The target is a bacterial DUF2695 domain-containing protein.

Target sequence: MPVVRKREIENLEQLSGEELEAFLDSLPEQQHTISDLIDFVEDELYENECNHSLQYSMRFMMDNRLDFPKLTSWLNENGGYCDCKVMEQIAPIWRAKFGDD

Starting nanobody, numbered sequentially along the chain: QVQLQESGGGLVQAGGSLRLSCAASGYVDNFDLMGWYRQAPGKEREFVAAILSDGYAKYADSVKGRFTISRDNAKNTVYLQMNSLKPEDTAVYYCAATEIREERINPYWGQGTQVTVSS

Here is the predicted structure of the unmutated complex.
């Protein structure tokens, strides 16, 4: 039987207490770093078109010396297989929980 | 199946040099991002260097000026030239790469190569 079929962040707004702490512990990077990635990608897409790759996400990962295989896998698992999908599929859910943006 | 294979590790005295290589076996179109991480006993894996297909590169502060990353896109191979080695550089060095192909991201890790720097 499938163990988990949903994207990890699908129910993020509903998490609290121990479930939220477990989610935070499972992240590939600090919560604020992921928020900063989303902000960076948004800023770049304001000036540039998405080329259907993680071009700006990868630039952010390099500039911040992050674990790029782990973080790119996490983005992909949550529907962010390119920069515009990061903004469409991840950013709204993430910001609803953690940000004012 | 695509696998990354590191080579070039070994034992070297402090002040010496080593050159690591990492090549893909099997078919892959292109790697977008390639890089190196290292892990010393009892420590977490840490970033060493990474390079994009256009040559844009970044380094950990601890290796900047001593290590140089480069890549051969035709061979899907990444290199790490390590100069002025210190005992603190002793670790297992892992190659990492990502391939982004239409709606999928394929990350790859090598098995690691030991670098030991004696004082």

All structures and binding effects described here are inferred by computation, not measured.

## Trial 1: L33Y

Binder L33, in CDR1, rests against target M58, M62 and F68. What happens when tyrosine takes its place?

Result: The replacement is predicted to be tolerated, and the starting design remains the baseline. Y33 keeps M62 and F68 but loses M58, while binder Y37 loses its hydrogen bond to the target L66 backbone. The larger ring may offset the contacts it disturbs.

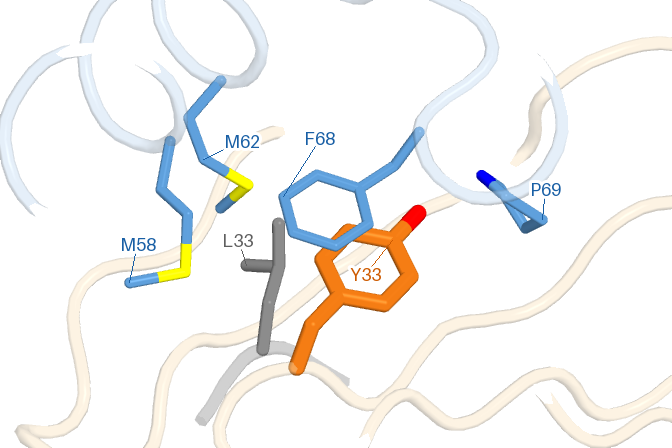
L33Y beside target M58, M62, F68 and P69, with the old side chain gray, the new one orange and target residues blue. Only one of the repeated predictions is pictured each time, with dashes for its possible hydrogen bonds; a bond that most other predictions lack is treated as absent in the text.

## Trial 2: L33I and R104E

Binder L33 meets target M58, M62 and F68, while R104 in CDR3 only grazes target N76 and Y81. How do isoleucine at 33 and glutamate at 104 fare together?

Result: The pair is predicted to stabilize the complex and becomes the baseline. I33 keeps the same partners, and E104 makes no lasting target contact. Better hydrophobic fit or the altered charge could be responsible, but neither replacement is tested alone.

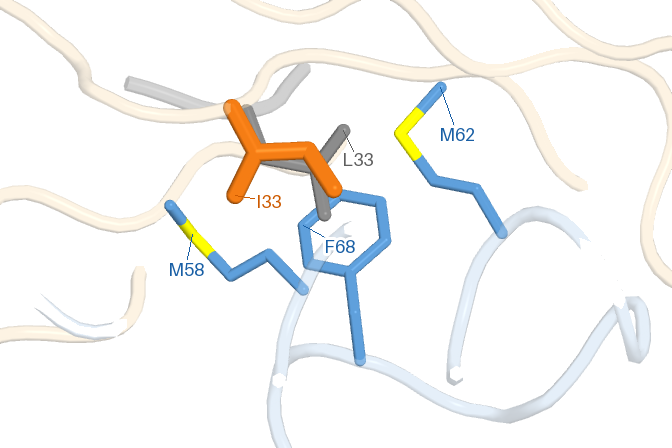
L33I with target M58, M62 and F68.

## Trial 3: E103N

In CDR3, binder E103 lies against target Y81 and hydrogen-bonds to it. What does asparagine do here?

Result: It brings a predicted loss and is dropped. N103 still touches Y81, but without the hydrogen bond. Its shorter reach or missing charge may be the cause.

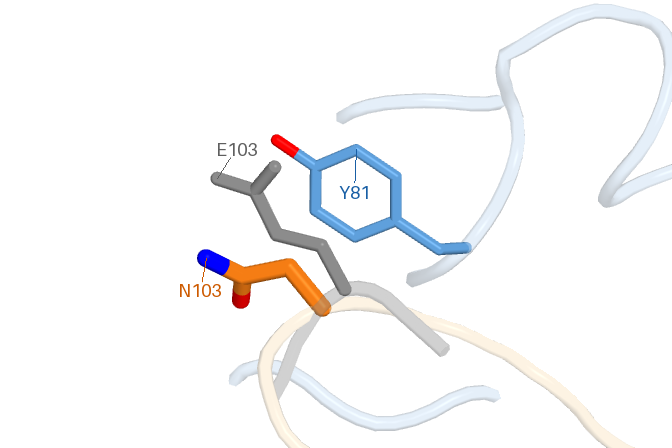
E103N with target Y81.

## Trial 4: P107E

Binder P107, late in CDR3, sits against target P69. What follows from a change to glutamate?

Result: The replacement is predicted to be severely damaging, so proline stays. E107 hardly reaches P69, and the binder shifts. Its D54 gains a salt bridge to target R59, but its Y37 loses contacts with target L66 and D67. Proline probably supplies both a rigid loop and a compact nonpolar surface.

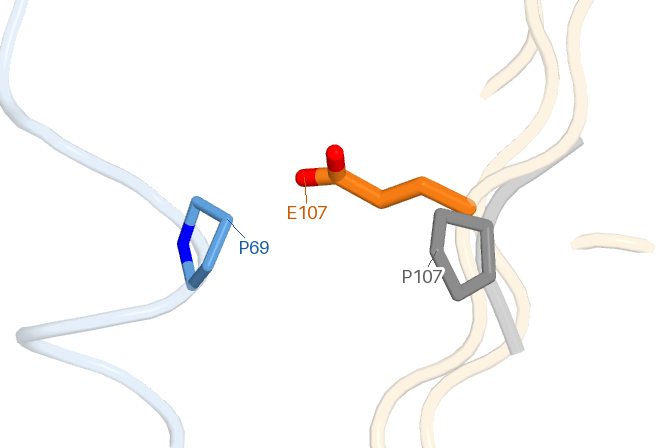
P107E near target P69, with the old binder laid onto the new pose.

## Trial 5: I33V

Binder I33 contacts target M58, M62 and F68. How does valine, one carbon smaller, compare?

Result: The predicted loss is large, and isoleucine is retained. V33 no longer reaches M62, and binder I100 loses target M58. Valine seems too small to fill this hydrophobic patch.

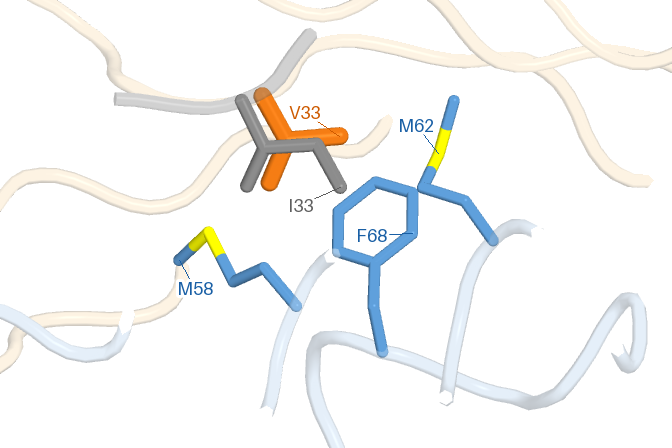
I33V with target M58, M62 and F68.

## Trial 6: I33W and I105S

Binder I33 faces target M58, M62 and F68, and I105 in CDR3 lies among target L54, T72, N76 and Y81. What if they become tryptophan and serine, respectively?

Result: The pair is predicted to destabilize the complex greatly and is discarded. No reliable binding arrangement emerges. Tryptophan may crowd one patch, or small, polar serine may leave the other uncovered.

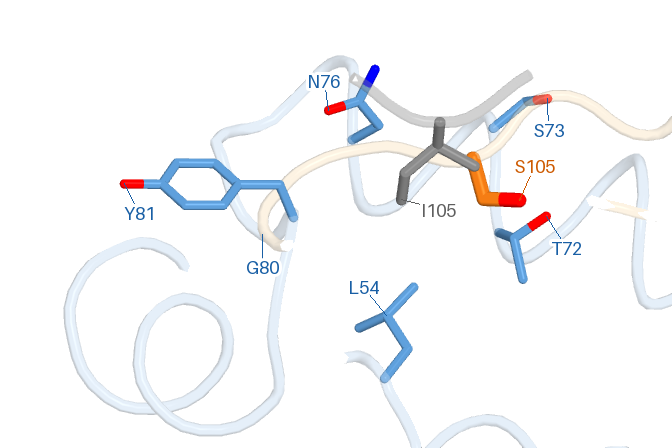
I105S laid onto the earlier pose, near target L54, T72, N76 and Y81.

## Trial 7: A96I

At the base of CDR3, binder A96 touches target F68. What is the effect of a larger hydrophobic residue, isoleucine?

Result: A large predicted loss leaves the baseline unchanged. The binder cannot be placed with confidence, which suggests that the space beside F68 is too tight for a branched side chain.

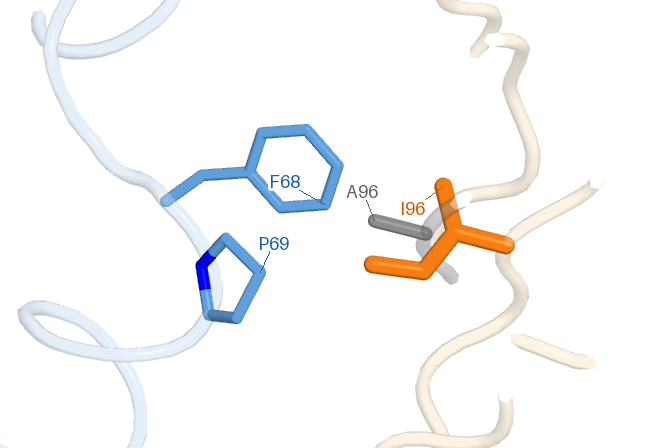
A96I with target F68 and P69.

## Trial 8: A50I

Binder A50, in CDR2, contacts target M62 and F68. How does isoleucine fare at this position?

Result: It is predicted to be highly damaging and is not kept. With no dependable model of the complex, the reason is uncertain, but alanine's methyl group may already fill the available room.

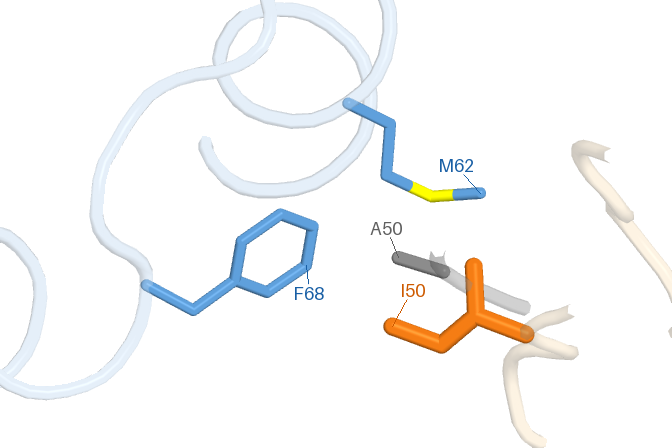
A50I with target M62 and F68.

## Trial 9: G35L and I105E

Binder G35 in CDR1 just brushes target F68, while I105 meets target L54, T72, N76 and Y81. What comes of leucine at 35 with glutamate at 105?

Result: Together they are predicted to destabilize the complex strongly, and the baseline holds. Neither new residue keeps a steady target contact, and the binder moves, pulling its I33 off target M58 and M62. Added bulk at 35 and charge on a largely nonpolar surface at 105 are both plausible causes.

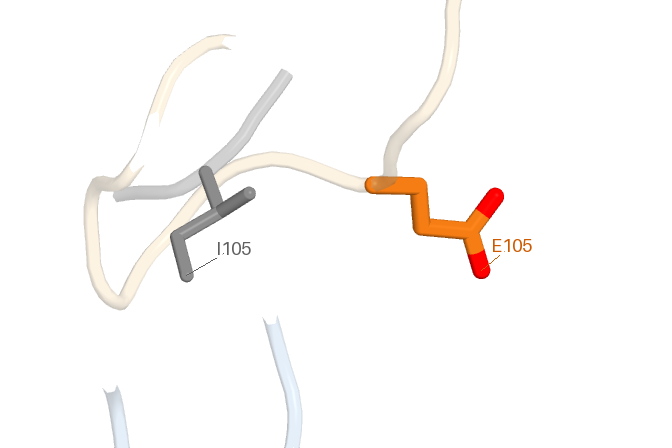
I105E with the old binder laid onto the new pose and no target residue near enough to draw.

## Trial 10: T98V

Binder T98, in CDR3, touches target F68 and T72. What happens when valine swaps its hydroxyl for a methyl group?

Result: The replacement is predicted to be advantageous and joins the baseline. V98 keeps F68, though not T72. A similarly sized but wholly nonpolar side chain probably suits the aromatic ring better and avoids the cost of burying a hydroxyl.

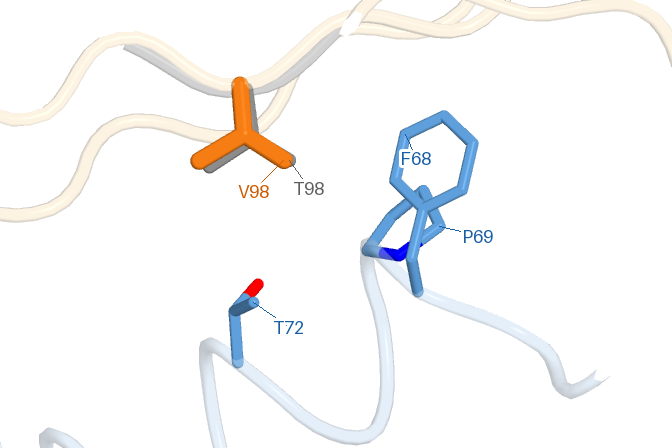
T98V with target F68, P69 and T72.

## Trial 11: A50V

Binder A50 lies against target M62 and F68. What does valine, a smaller step up than isoleucine, do here?

Result: Again there is a large predicted loss, with no trustworthy placement of the binder, and alanine stays. Both replacements at 50 point to a space too narrow for branching.

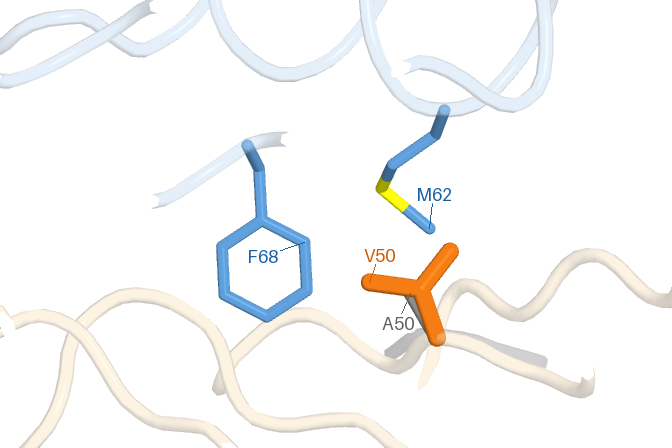
A50V with target M62 and F68.

## Trial 12: A97M and V98M

In the binder's CDR3, A97 skims target F68 and V98 rests on it. What if both become methionine?

Result: The pair is predicted to be very damaging and is set aside. M97 has no stable target contact, while M98 reaches target M58, F68 and T72. Binder I100 gains a backbone hydrogen bond to target L54, but binder D32 and L52 lose M58. Either long side chain may disturb the surrounding fit.

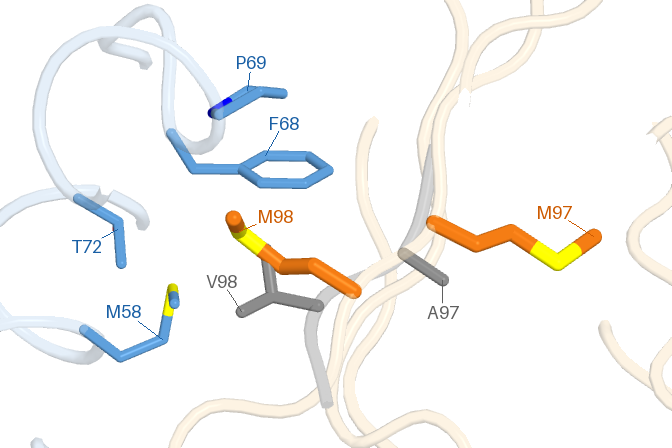
A97M and V98M with target M58, F68, P69 and T72.

## Trial 13: E102H

Binder E102, in CDR3, makes only glancing contact with target Y81. How does histidine compare?

Result: The change is predicted to be neutral, and the baseline keeps glutamate. H102 has no persistent target contact, so this position probably contributes little to the interface.

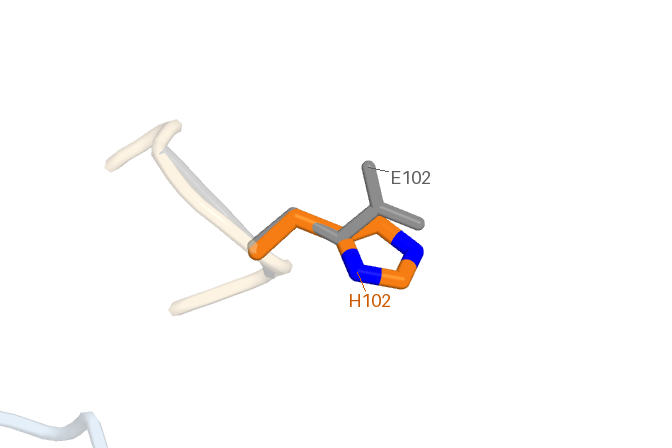
E102H, with no target residue near enough to draw.

## Trial 14: I51Y and I100F

Binder I51 in CDR2 scarcely meets target M62, while I100 in CDR3 covers target S53, L54 and M58. How do tyrosine at 51 and phenylalanine at 100 fare?

Result: They are predicted to destabilize the complex and are not carried forward. Y51 stays marginal, F100 retains only S53, and binder E103 loses its hydrogen bond to target Y81. Reduced hydrophobic packing at 100 is a likely cause, though Y51 may contribute.

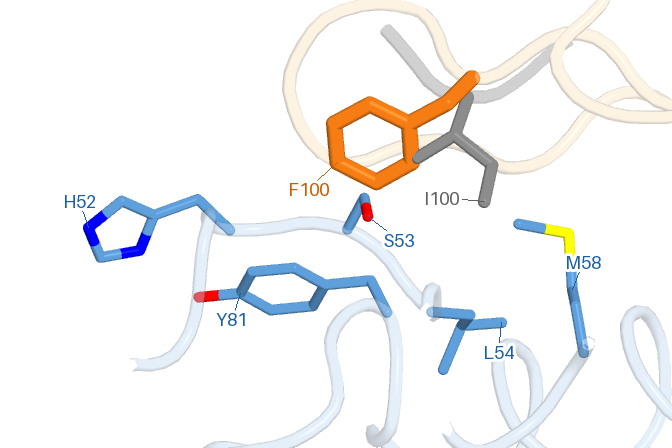
I100F with target H52, S53, L54, M58 and Y81.

## Trial 15: P107M

Binder P107 contacts target P69. What is the effect of methionine, which is nonpolar and flexible?

Result: The predicted loss is large, so proline remains. M107 leaves P69 for target S73. Taken with P107E, this suggests that the position depends on proline's shape and rigidity more than on hydrophobicity alone.

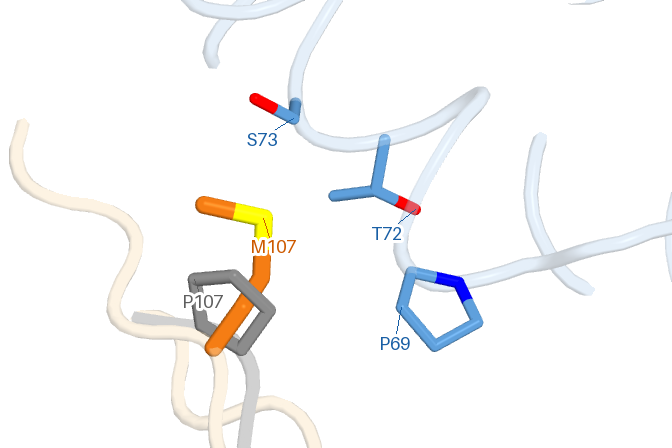
P107M with target P69, T72 and S73.

## Trial 16: I105V

Binder I105 sits among target L54, T72, N76 and Y81. What follows from shortening it to valine?

Result: A predicted gain makes this the new baseline. V105 keeps T72, N76 and Y81 but gives up L54, and binder E103 loses its hydrogen bond to Y81, so that bond appears dispensable here. These contacts do not explain the gain.

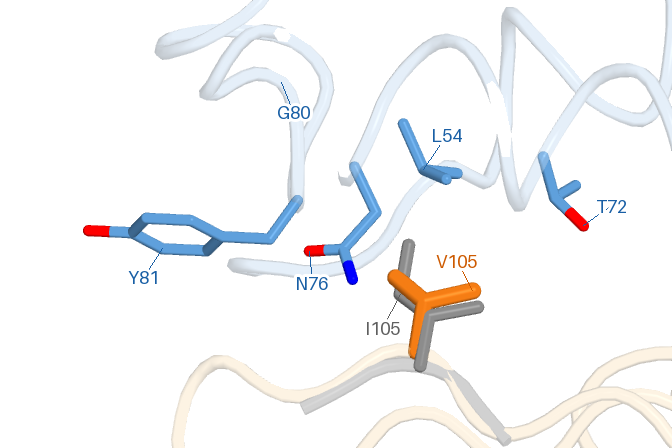
I105V with target L54, T72, N76 and Y81.

## Trial 17: Y56W and P107L

Binder Y56, in CDR2, lies along target R59 and M62 and hydrogen-bonds to target D63, while binder P107 meets target P69. What do tryptophan at 56 and leucine at 107 do?

Result: The combination is predicted to destabilize the complex sharply and is dropped. W56 keeps R59 and M62 without the D63 bond, L107 still touches P69, and binder V105 loses target T72. Earlier replacements at 107 make the missing proline a suspect, but this trial cannot separate the effects.

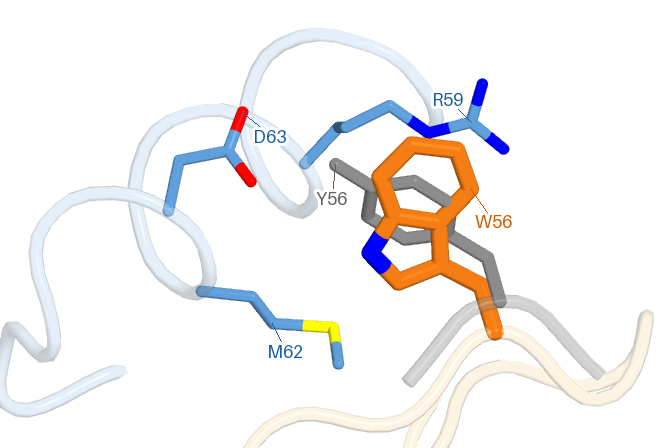
Y56W with target R59, M62 and D63.

## Trial 18: Y56R

Binder Y56 contacts target R59, M62 and D63. How does positively charged arginine fare among them?

Result: It is predicted to be tolerated, and the baseline keeps tyrosine. R56 lies against R59 and M62, but lacks the D63 hydrogen bond and brings like charge close to R59. Binder I33 also loses target M62. The contacts leave it unclear why this costs so little.

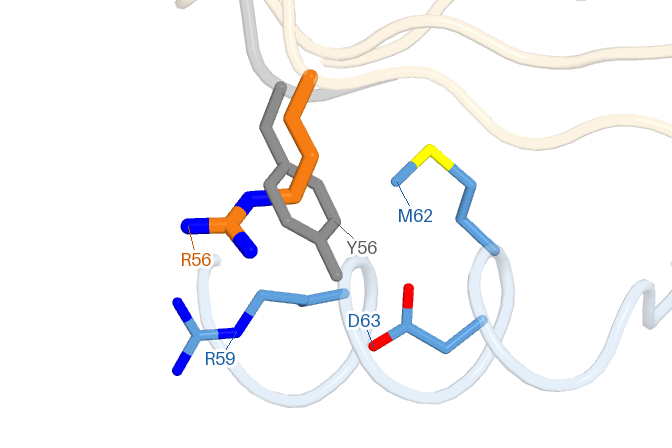
Y56R with target R59, M62 and D63.

## The final design

The best design carries L33I, T98V, R104E and I105V. It shows a large predicted gain over the start, and its interface is modelled with confidence.

Final sequence: QVQLQESGGGLVQAGGSLRLSCAASGYVDNFDIMGWYRQAPGKEREFVAAILSDGYAKYADSVKGRFTISRDNAKNTVYLQMNSLKPEDTAVYYCAAVEIREEEVNPYWGQGTQVTVSS

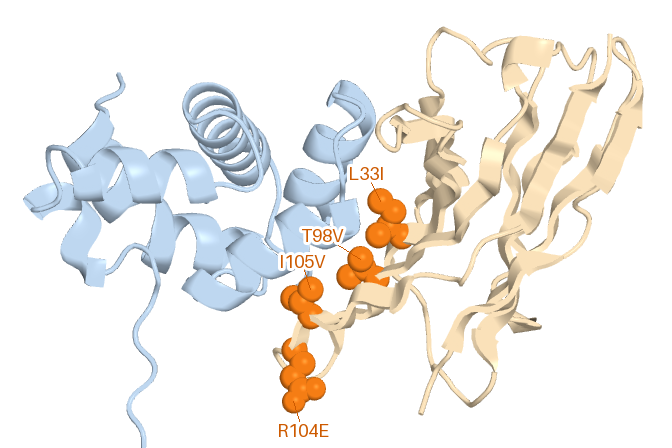
The final complex, with the target pale blue, the binder pale orange and side chains that differ from the start as orange spheres.

## What this target wants

The predictions favor closely fitted nonpolar side chains against target M58, M62 and F68: isoleucine at binder position 33, valine at 98 and small alanines at 50 and 96. They also favor proline at 107 against target P69, valine at 105 against target T72, N76 and Y81, and glutamate over asparagine at 103. Support for isoleucine at 100 comes from a paired replacement and is less certain.

Around this core, the model has binder Y37 hydrogen-bonding to the target backbone at L66 and F68, and binder R45, D54 and D61 forming salt bridges with target D67, R59 and R65, respectively. None of these binder positions is varied. Positions 56 and 102 appear to allow some change.

The predictions argue against enlarging binder A50 or A96, shrinking I33 or replacing P107. They also disfavor serine or glutamate at 105 and methionines at 97 and 98, although these appear only in paired replacements.